# Mutations at the interface of a minibinder with PTS subunit IIA

The surface that the binder covers on the PTS lactose/cellobiose transporter subunit IIA from Bacillota lies mostly along the target's first helix. It runs from an acidic tip, across a hydrophobic patch, to a polar and charged region shared with neighbouring helices.

Target sequence: MEDEKQVESFTLILHSGNAKSSAMEAIRAANQGNYELAENKLQEANEELTIAHQMQTDLLTKMSRGEEVKVDILMVHAQDHLSSAILINDLAKQLIAMEKEIQELKAVIHEQRKA

Starting binder, 74 residues: SEKLFEIIESLETGATVLENMKQDGKTSPEGIAILERALRRPQEMLESGEASLDEIQAALKEFARLQAEVVRQQ

A model of the two together, with the target as the first chain:
């Protein structure tokens, strides 16, 4: 039981951290014009985040059944990682979409100046 | 890089949890040996500097999978 909780916290930290770093890689790839790599890194981030979300759902299910879910500092840190991963993933999608739109507008401006 | 910092944190956290498992005595010596070998792999990859960060992350995910399985069988 104690081992299970610590392993759950570690695993949540791991997958949330992977999601965060993959989302940041996606943003950097998009800034470099590599939208194929950006999409691949977003997909990696989404896969890791899905795992982390399922673990969080399992914890909430235990709580809804009246099971005691002890919260220690390691679990608090894990929840911080998950919250950050969710936010960064959402922001990465928006930032990549904005970068694409900016490049499209720049192409229109360049074409108008040739005319 | 953020990926390197996440890898270092994950290695430290995973090692701490494994040490706690060893001290509480609920895990068989065979289970502990499996987990120690699995954790040594990404540690050595990081120390050597020859492996990519993605490869180290993959080894860490395998360690986490094994750790969860060993705990489940307790």
């Amino acid at each position: 039981m104690e081992d299970e909780k610590q392993v759950e916290s570690f695993t949540l930290i791991l997958h949330s951290g992977n999601a965060k770093s993959s989302a940041m890689e996606a943003i950097r790839a998009a800034n470099q014009g590599n939208y194929e790599l950006a999409e691949n890194k977003l997909q990696e981030a989404n896969e890791e985040l899905t795992i982390a979300h399922q673990m969080q759902t399992d914890l909430l299910t235990k709580m809804s059944r009246g099971e005691e879910v002890k919260v220690d500092i390691l679990m608090v840190h894990a929840q911080d990682h998950l919250s950050s991963a969710i936010l960064i993933n959402d922001l990465a999608k928006q930032l990549i979409a904005m970068e694409k739109e900016i490049q499209e507008l720049k192409a229109v401006i360049h074409e108008q100046r040739k005319a | 890089s953020e990926k390197l910092f996440e890898i270092i944190e994950s290695l430290e956290t995973g090692a701490t949890v494994l040490e706690n498992m060893k001290q509480d005595g609920k895990t068989s010596p065979e289970g502990i040996a499996i987990l120690e070998r699995a954790l040594r792999r990404p540690q050595e990859m990081l120390e050597s500097g020859e492996a990519s960060l993605d490869e180290i992350q993959a080894a860490l995910k395998e360690f986490a999978r094994l750790q969860a399985e060993v705990v489940r069988q307790q």

All structures and binding effects described here come from a computational model, and none is measured. The binder meets the target with its helices 1 and 3. Each variant carries one mutation and is compared with the parent sequence, meaning the best design up to that point.

## The hydrophobic patch and its flanks

Gln67Asn shortens a side chain on binder helix 3 that rests against target Val7. When it is applied, contact with the target is predicted to weaken sharply. Asn67 still touches Val7, but binder Val17 no longer does, and binder Asp54 comes near the like charge of target Glu44. A side chain that is shorter yet still polar may cover this nonpolar spot poorly.

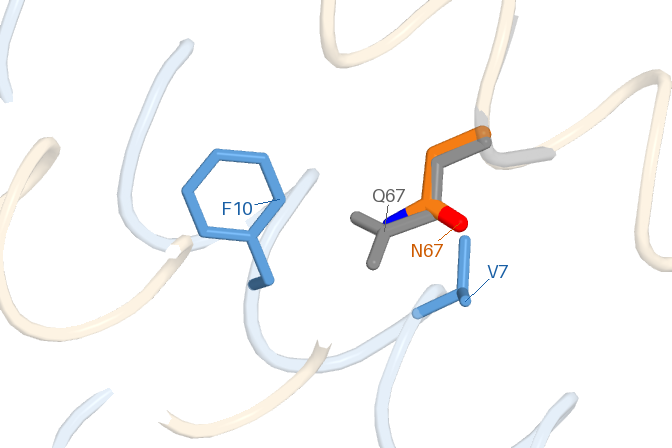
Gln67Asn beside target Val7 and Phe10, with the old side chain in gray, the new one in orange and target residues in blue. These views use one predicted model apiece and draw its polar contacts as dashes; a bond that most other predictions lack is treated as absent in the text.

Lys3Ile replaces a lysine on binder helix 1 that touches target Ser21, forms a salt bridge with target Glu25 and lies near target Lys41. All told, the variant is expected to bind far more weakly. Ile3 lies against Ser21 and Glu25, and binder Asp54 again approaches target Glu44. The salt bridge probably matters more than any relief from repulsion by Lys41.

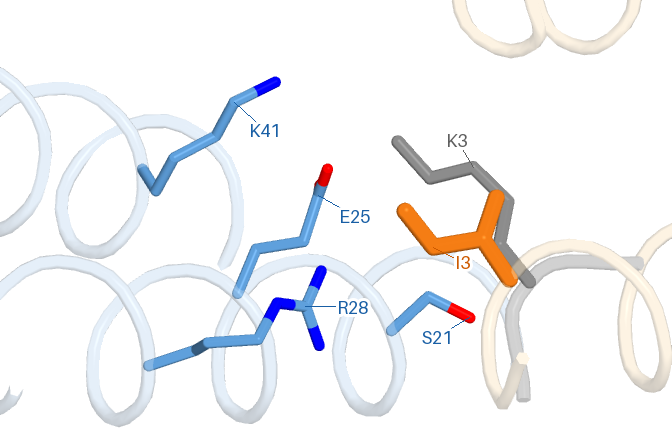
Lys3Ile with target Ser21, Glu25, Arg28 and Lys41.

Met21Ile alters a helix 1 residue of the binder that leans on target Asp3. The mutation greatly weakens predicted binding, and the model finds no reliable placement for the binder. Isoleucine branches next to the backbone and may not fit where flexible methionine does.

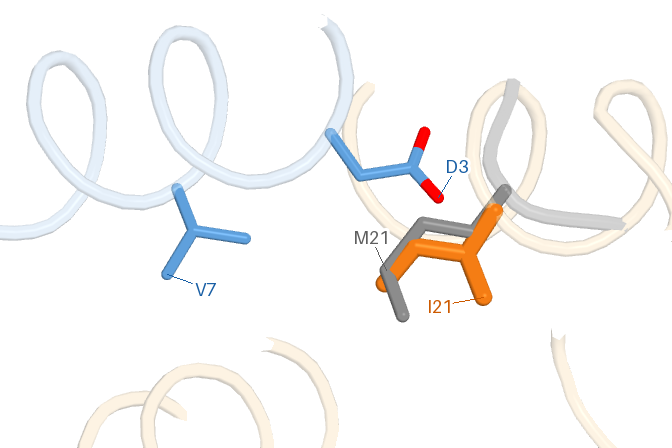
Met21Ile laid onto the parent's pose, with target Asp3 and Val7.

Thr13Trp puts a large aromatic group on binder helix 1, where threonine contacts target Phe10. The modelled interface after this mutation is plausibly much less stable. The bound arrangement becomes uncertain, perhaps because tryptophan is too bulky for the space between the helices.

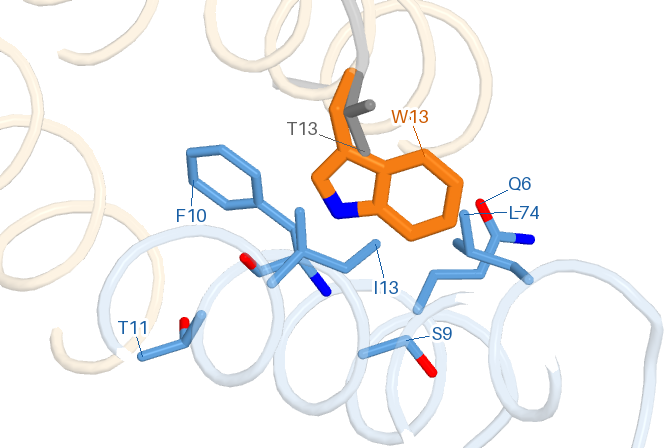
Thr13Trp laid onto the parent's pose, among target residues including Gln6, Phe10, Ile13 and Leu74.

Thr13Val exchanges the hydroxyl of the same threonine, beside target Phe10, for a methyl group. Per the model, binding moves upward, and this variant becomes the parent sequence. Val13 keeps the Phe10 contact, while binder Gln57 settles against target Asn18 and binder Asp54 nears target Glu44. Valine probably suits the aromatic ring because it removes polarity without adding bulk. The approach of Asp54 to Glu44 also appears in poorer variants, so it is unlikely to decide these outcomes.

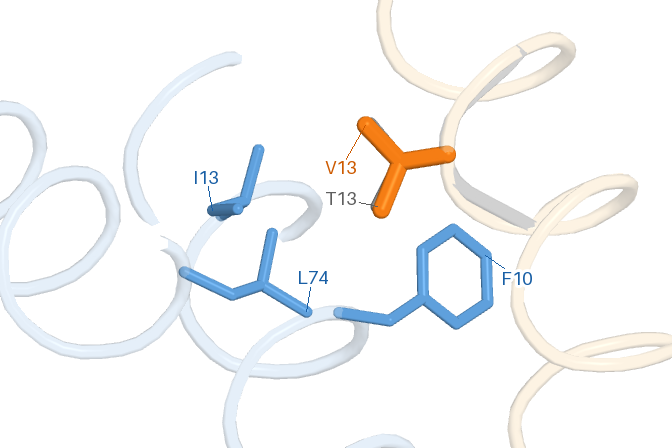
Thr13Val with target Phe10, Ile13 and Leu74.

Gln67Leu places a hydrophobic side chain where the binder's glutamine meets target Val7. Were the binder to take it on, the expected result would be essentially no change in binding, so Gln67 stays. Leu67 reaches both Val7 and Phe10. Binder Val13, Gln57 and Val71 gain contacts with target Ile13, Ser21 and Val7, respectively, while binder Val17 and Met21 lose theirs with Val7 and Asp3. These shifts may cancel out, with leucine supplying nonpolar surface that asparagine lacks.

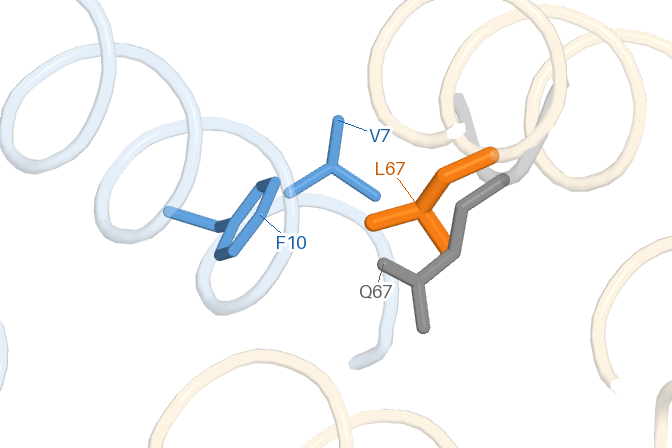
Gln67Leu with target Val7 and Phe10.

## The polar region and the charged ends

Gln57Leu removes an amide on binder helix 3 that lies against target Asn18 and hydrogen-bonds to it. With this mutation, modelled contact with the target should weaken severely. No dependable complex emerges, which suggests that Asn18 needs a hydrogen-bonding partner.

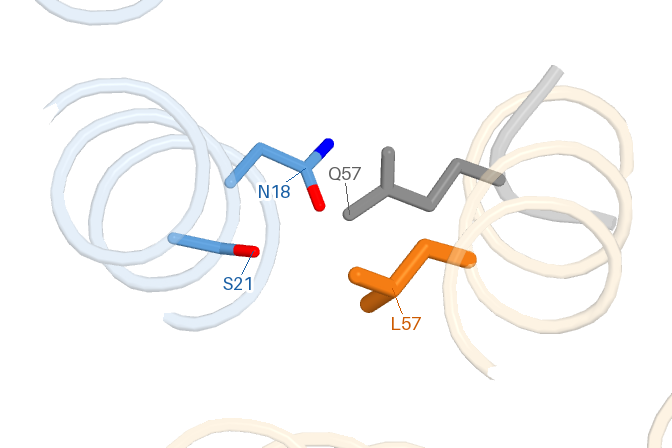
Gln57Leu with target Asn18 and Ser21.

Met21Lys introduces a positive charge where the binder's methionine touches target Asp3. Overall, the variant is predicted to bind much more weakly. Its position on the target is unresolved, so no salt bridge can be assigned. An opposite charge apparently does not substitute for methionine's packing.

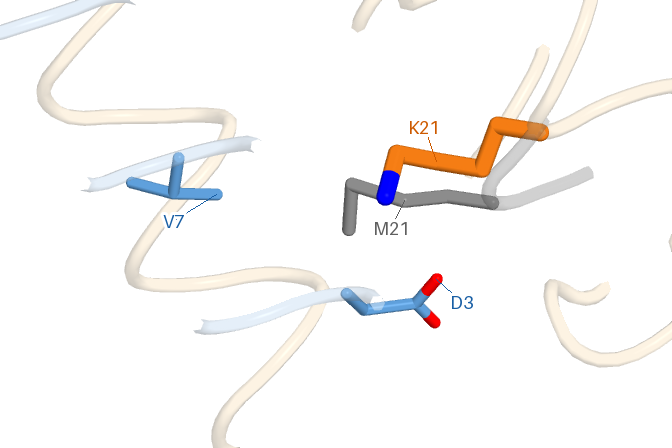
Met21Lys with target Asp3 and Val7.

Val71Lys changes a residue late in binder helix 3 that sits against target Asp3 and Glu4. It strongly weakens computed binding and leaves the model unsure how the proteins meet. Despite the acidic neighbours, this site may need a compact nonpolar group more than a long, charged one.

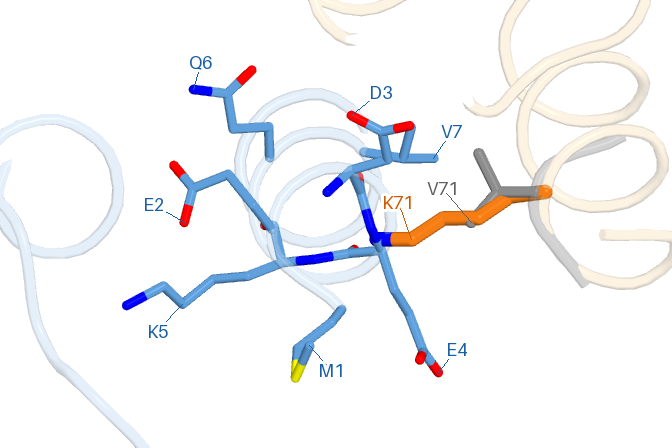
Val71Lys laid onto the parent's pose, with target Met1 through Val7.

Glu2Arg reverses a charge at the start of binder helix 1, where glutamate forms a salt bridge with target Arg28. The predicted interface afterwards is plausibly less stable. Arg2 touches target Ser21 and lies near target Lys20, so the likely cause is the exchange of an attraction for a repulsion.

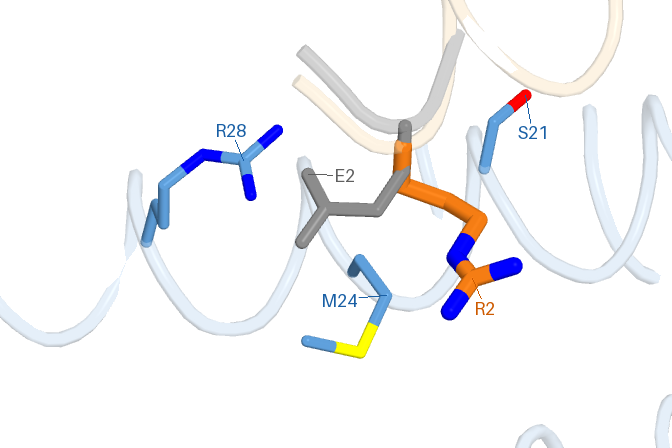
Glu2Arg with target Ser21, Met24 and Arg28.

Lys26Ser trims a binder loop residue that only grazes target Asp3. According to the model, binding falls steeply relative to the parent sequence, and no bound geometry can be trusted. So faint a contact does not explain the loss, although lysine might support the loop or attract the acidic tip from a distance.

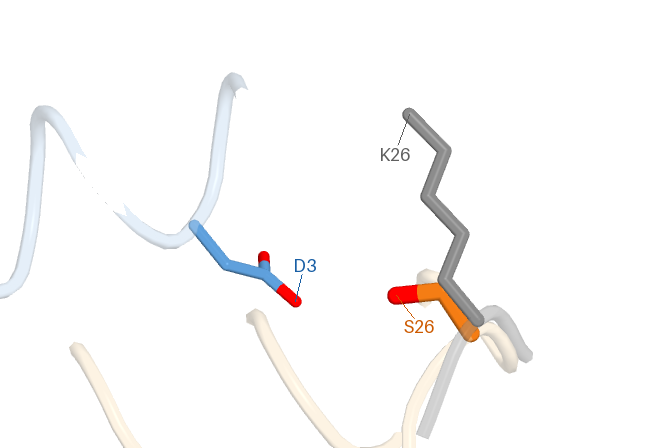
Lys26Ser with target Asp3.

## The surface around target Phe10 and Val7

Ala64Tyr enlarges a residue on binder helix 3 that sits against target Phe10. If the binder adopted it, the predicted result would be a large loss of binding. The model cannot place this variant with confidence. Alanine probably allows a close approach that tyrosine obstructs.

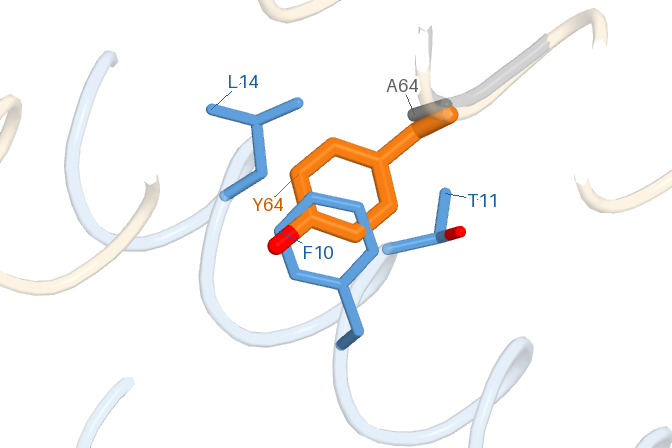
Ala64Tyr laid onto the parent's pose, with target Phe10, Thr11 and Leu14.

Val17Tyr brings an aromatic ring to binder helix 1, where valine contacts target Gln6 and Val7. Once it is applied, contact with the target is expected to weaken greatly. The complex is again poorly defined, and crowding is a plausible cause, as with the large rings at binder positions 13 and 64.

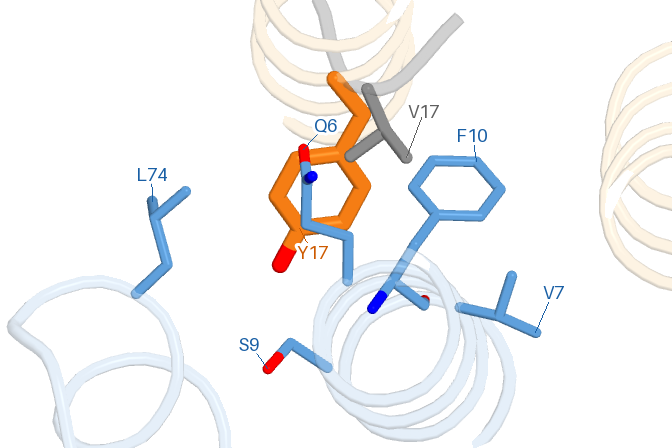
Val17Tyr with target Gln6, Val7, Ser9, Phe10 and Leu74.

## Positions facing the target's acidic residues

Met21Leu substitutes a hydrophobic residue of similar size for the binder methionine on target Asp3. In sum, the variant binds far more weakly in the model. Leu21 still touches Asp3, so the contacts do not account for the drop. Since isoleucine and lysine also fare badly, the position may need a side chain that is both unbranched and uncharged.

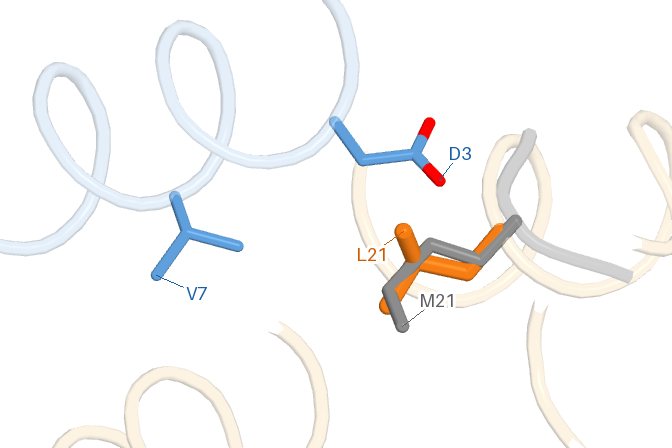
Met21Leu with target Asp3 and Val7.

Asp24Ser removes a carboxylate on binder helix 1 that lies close to the like charge of target Asp3. The mutation strengthens predicted binding and joins Thr13Val in the parent sequence. Ser24 hydrogen-bonds to Asp3, and the gain probably comes from replacing a repulsion with a favorable polar contact.

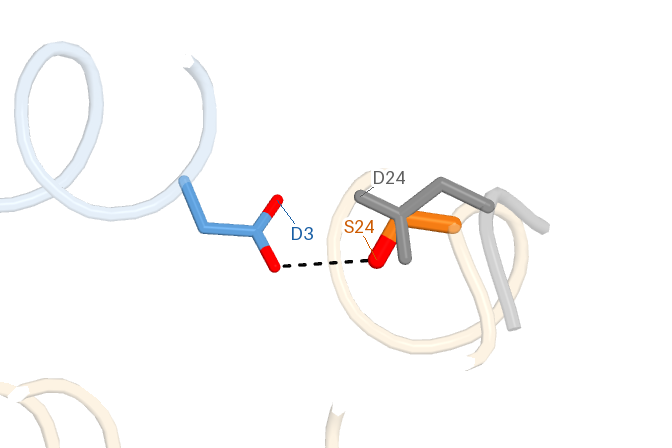
Asp24Ser with target Asp3.

Asp54Glu lengthens an acid on binder helix 3 that forms a salt bridge with target Lys41 and sits near target Glu25 and Glu44. The computed interface is plausibly about as stable as before, and Asp54 is retained. Glu54 is clear of Glu44 but keeps the salt bridge and stays near Glu25. Either acid seems able to serve here.

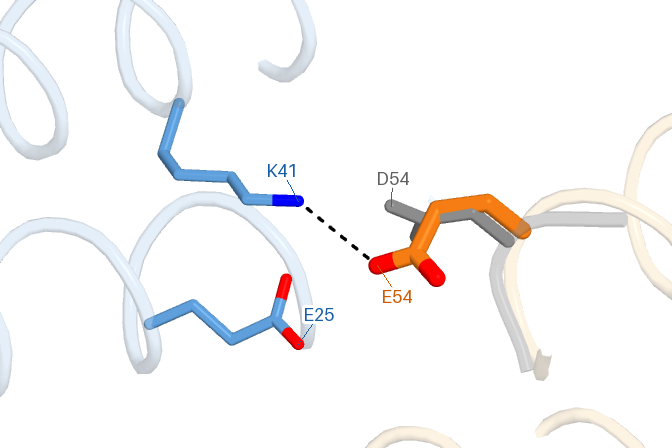
Asp54Glu with target Glu25 and Lys41.

## The interface as a whole

The best design carries Thr13Val and Asp24Ser. It is predicted to bind better than the starting binder, and its interface is modelled with confidence.

Final sequence: SEKLFEIIESLEVGATVLENMKQSGKTSPEGIAILERALRRPQEMLESGEASLDEIQAALKEFARLQAEVVRQQ

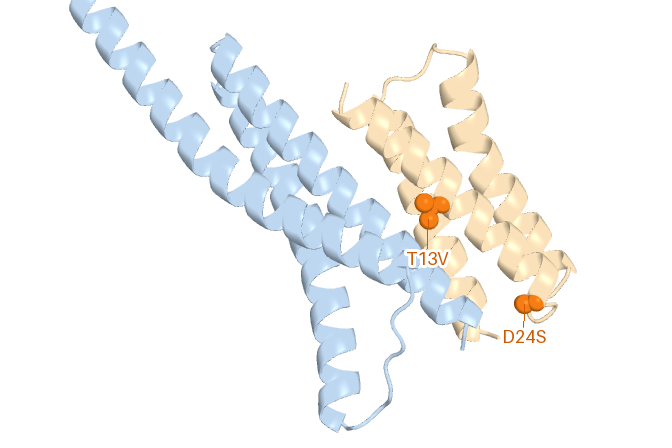
The final complex, with the target in pale blue, the binder in pale orange and the side chains from Thr13Val and Asp24Ser as orange spheres.

Over the hydrophobic patch, the predictions favor close nonpolar packing. Binder Val13, Phe63 and Ala64 meet target Phe10, binder Val17, Gln67 and Val71 cover target Val7, and binder Leu60 rests on target Leu14. Positions 13, 17 and 64 do better with small side chains than with large rings, while position 67 accepts glutamine or leucine but not asparagine.

At the acidic tip, they favor a neutral hydrogen-bond donor at binder position 24, with Met21, Lys26 and Val71 retained. Lysine at 21 or 71 and branched residues at 21 are best avoided.

Across the polar region, they favor keeping binder Glu2 paired with target Arg28, Lys3 with target Glu25, and Gln57 with target Asn18, with either acid at 54 facing target Lys41. Binder Glu6, Glu9, Asn20 and Lys61 make further polar contacts along the interface, though no variant tests them. Where tested, reversing a paired charge or replacing a polar partner with a hydrophobic one lowers predicted binding.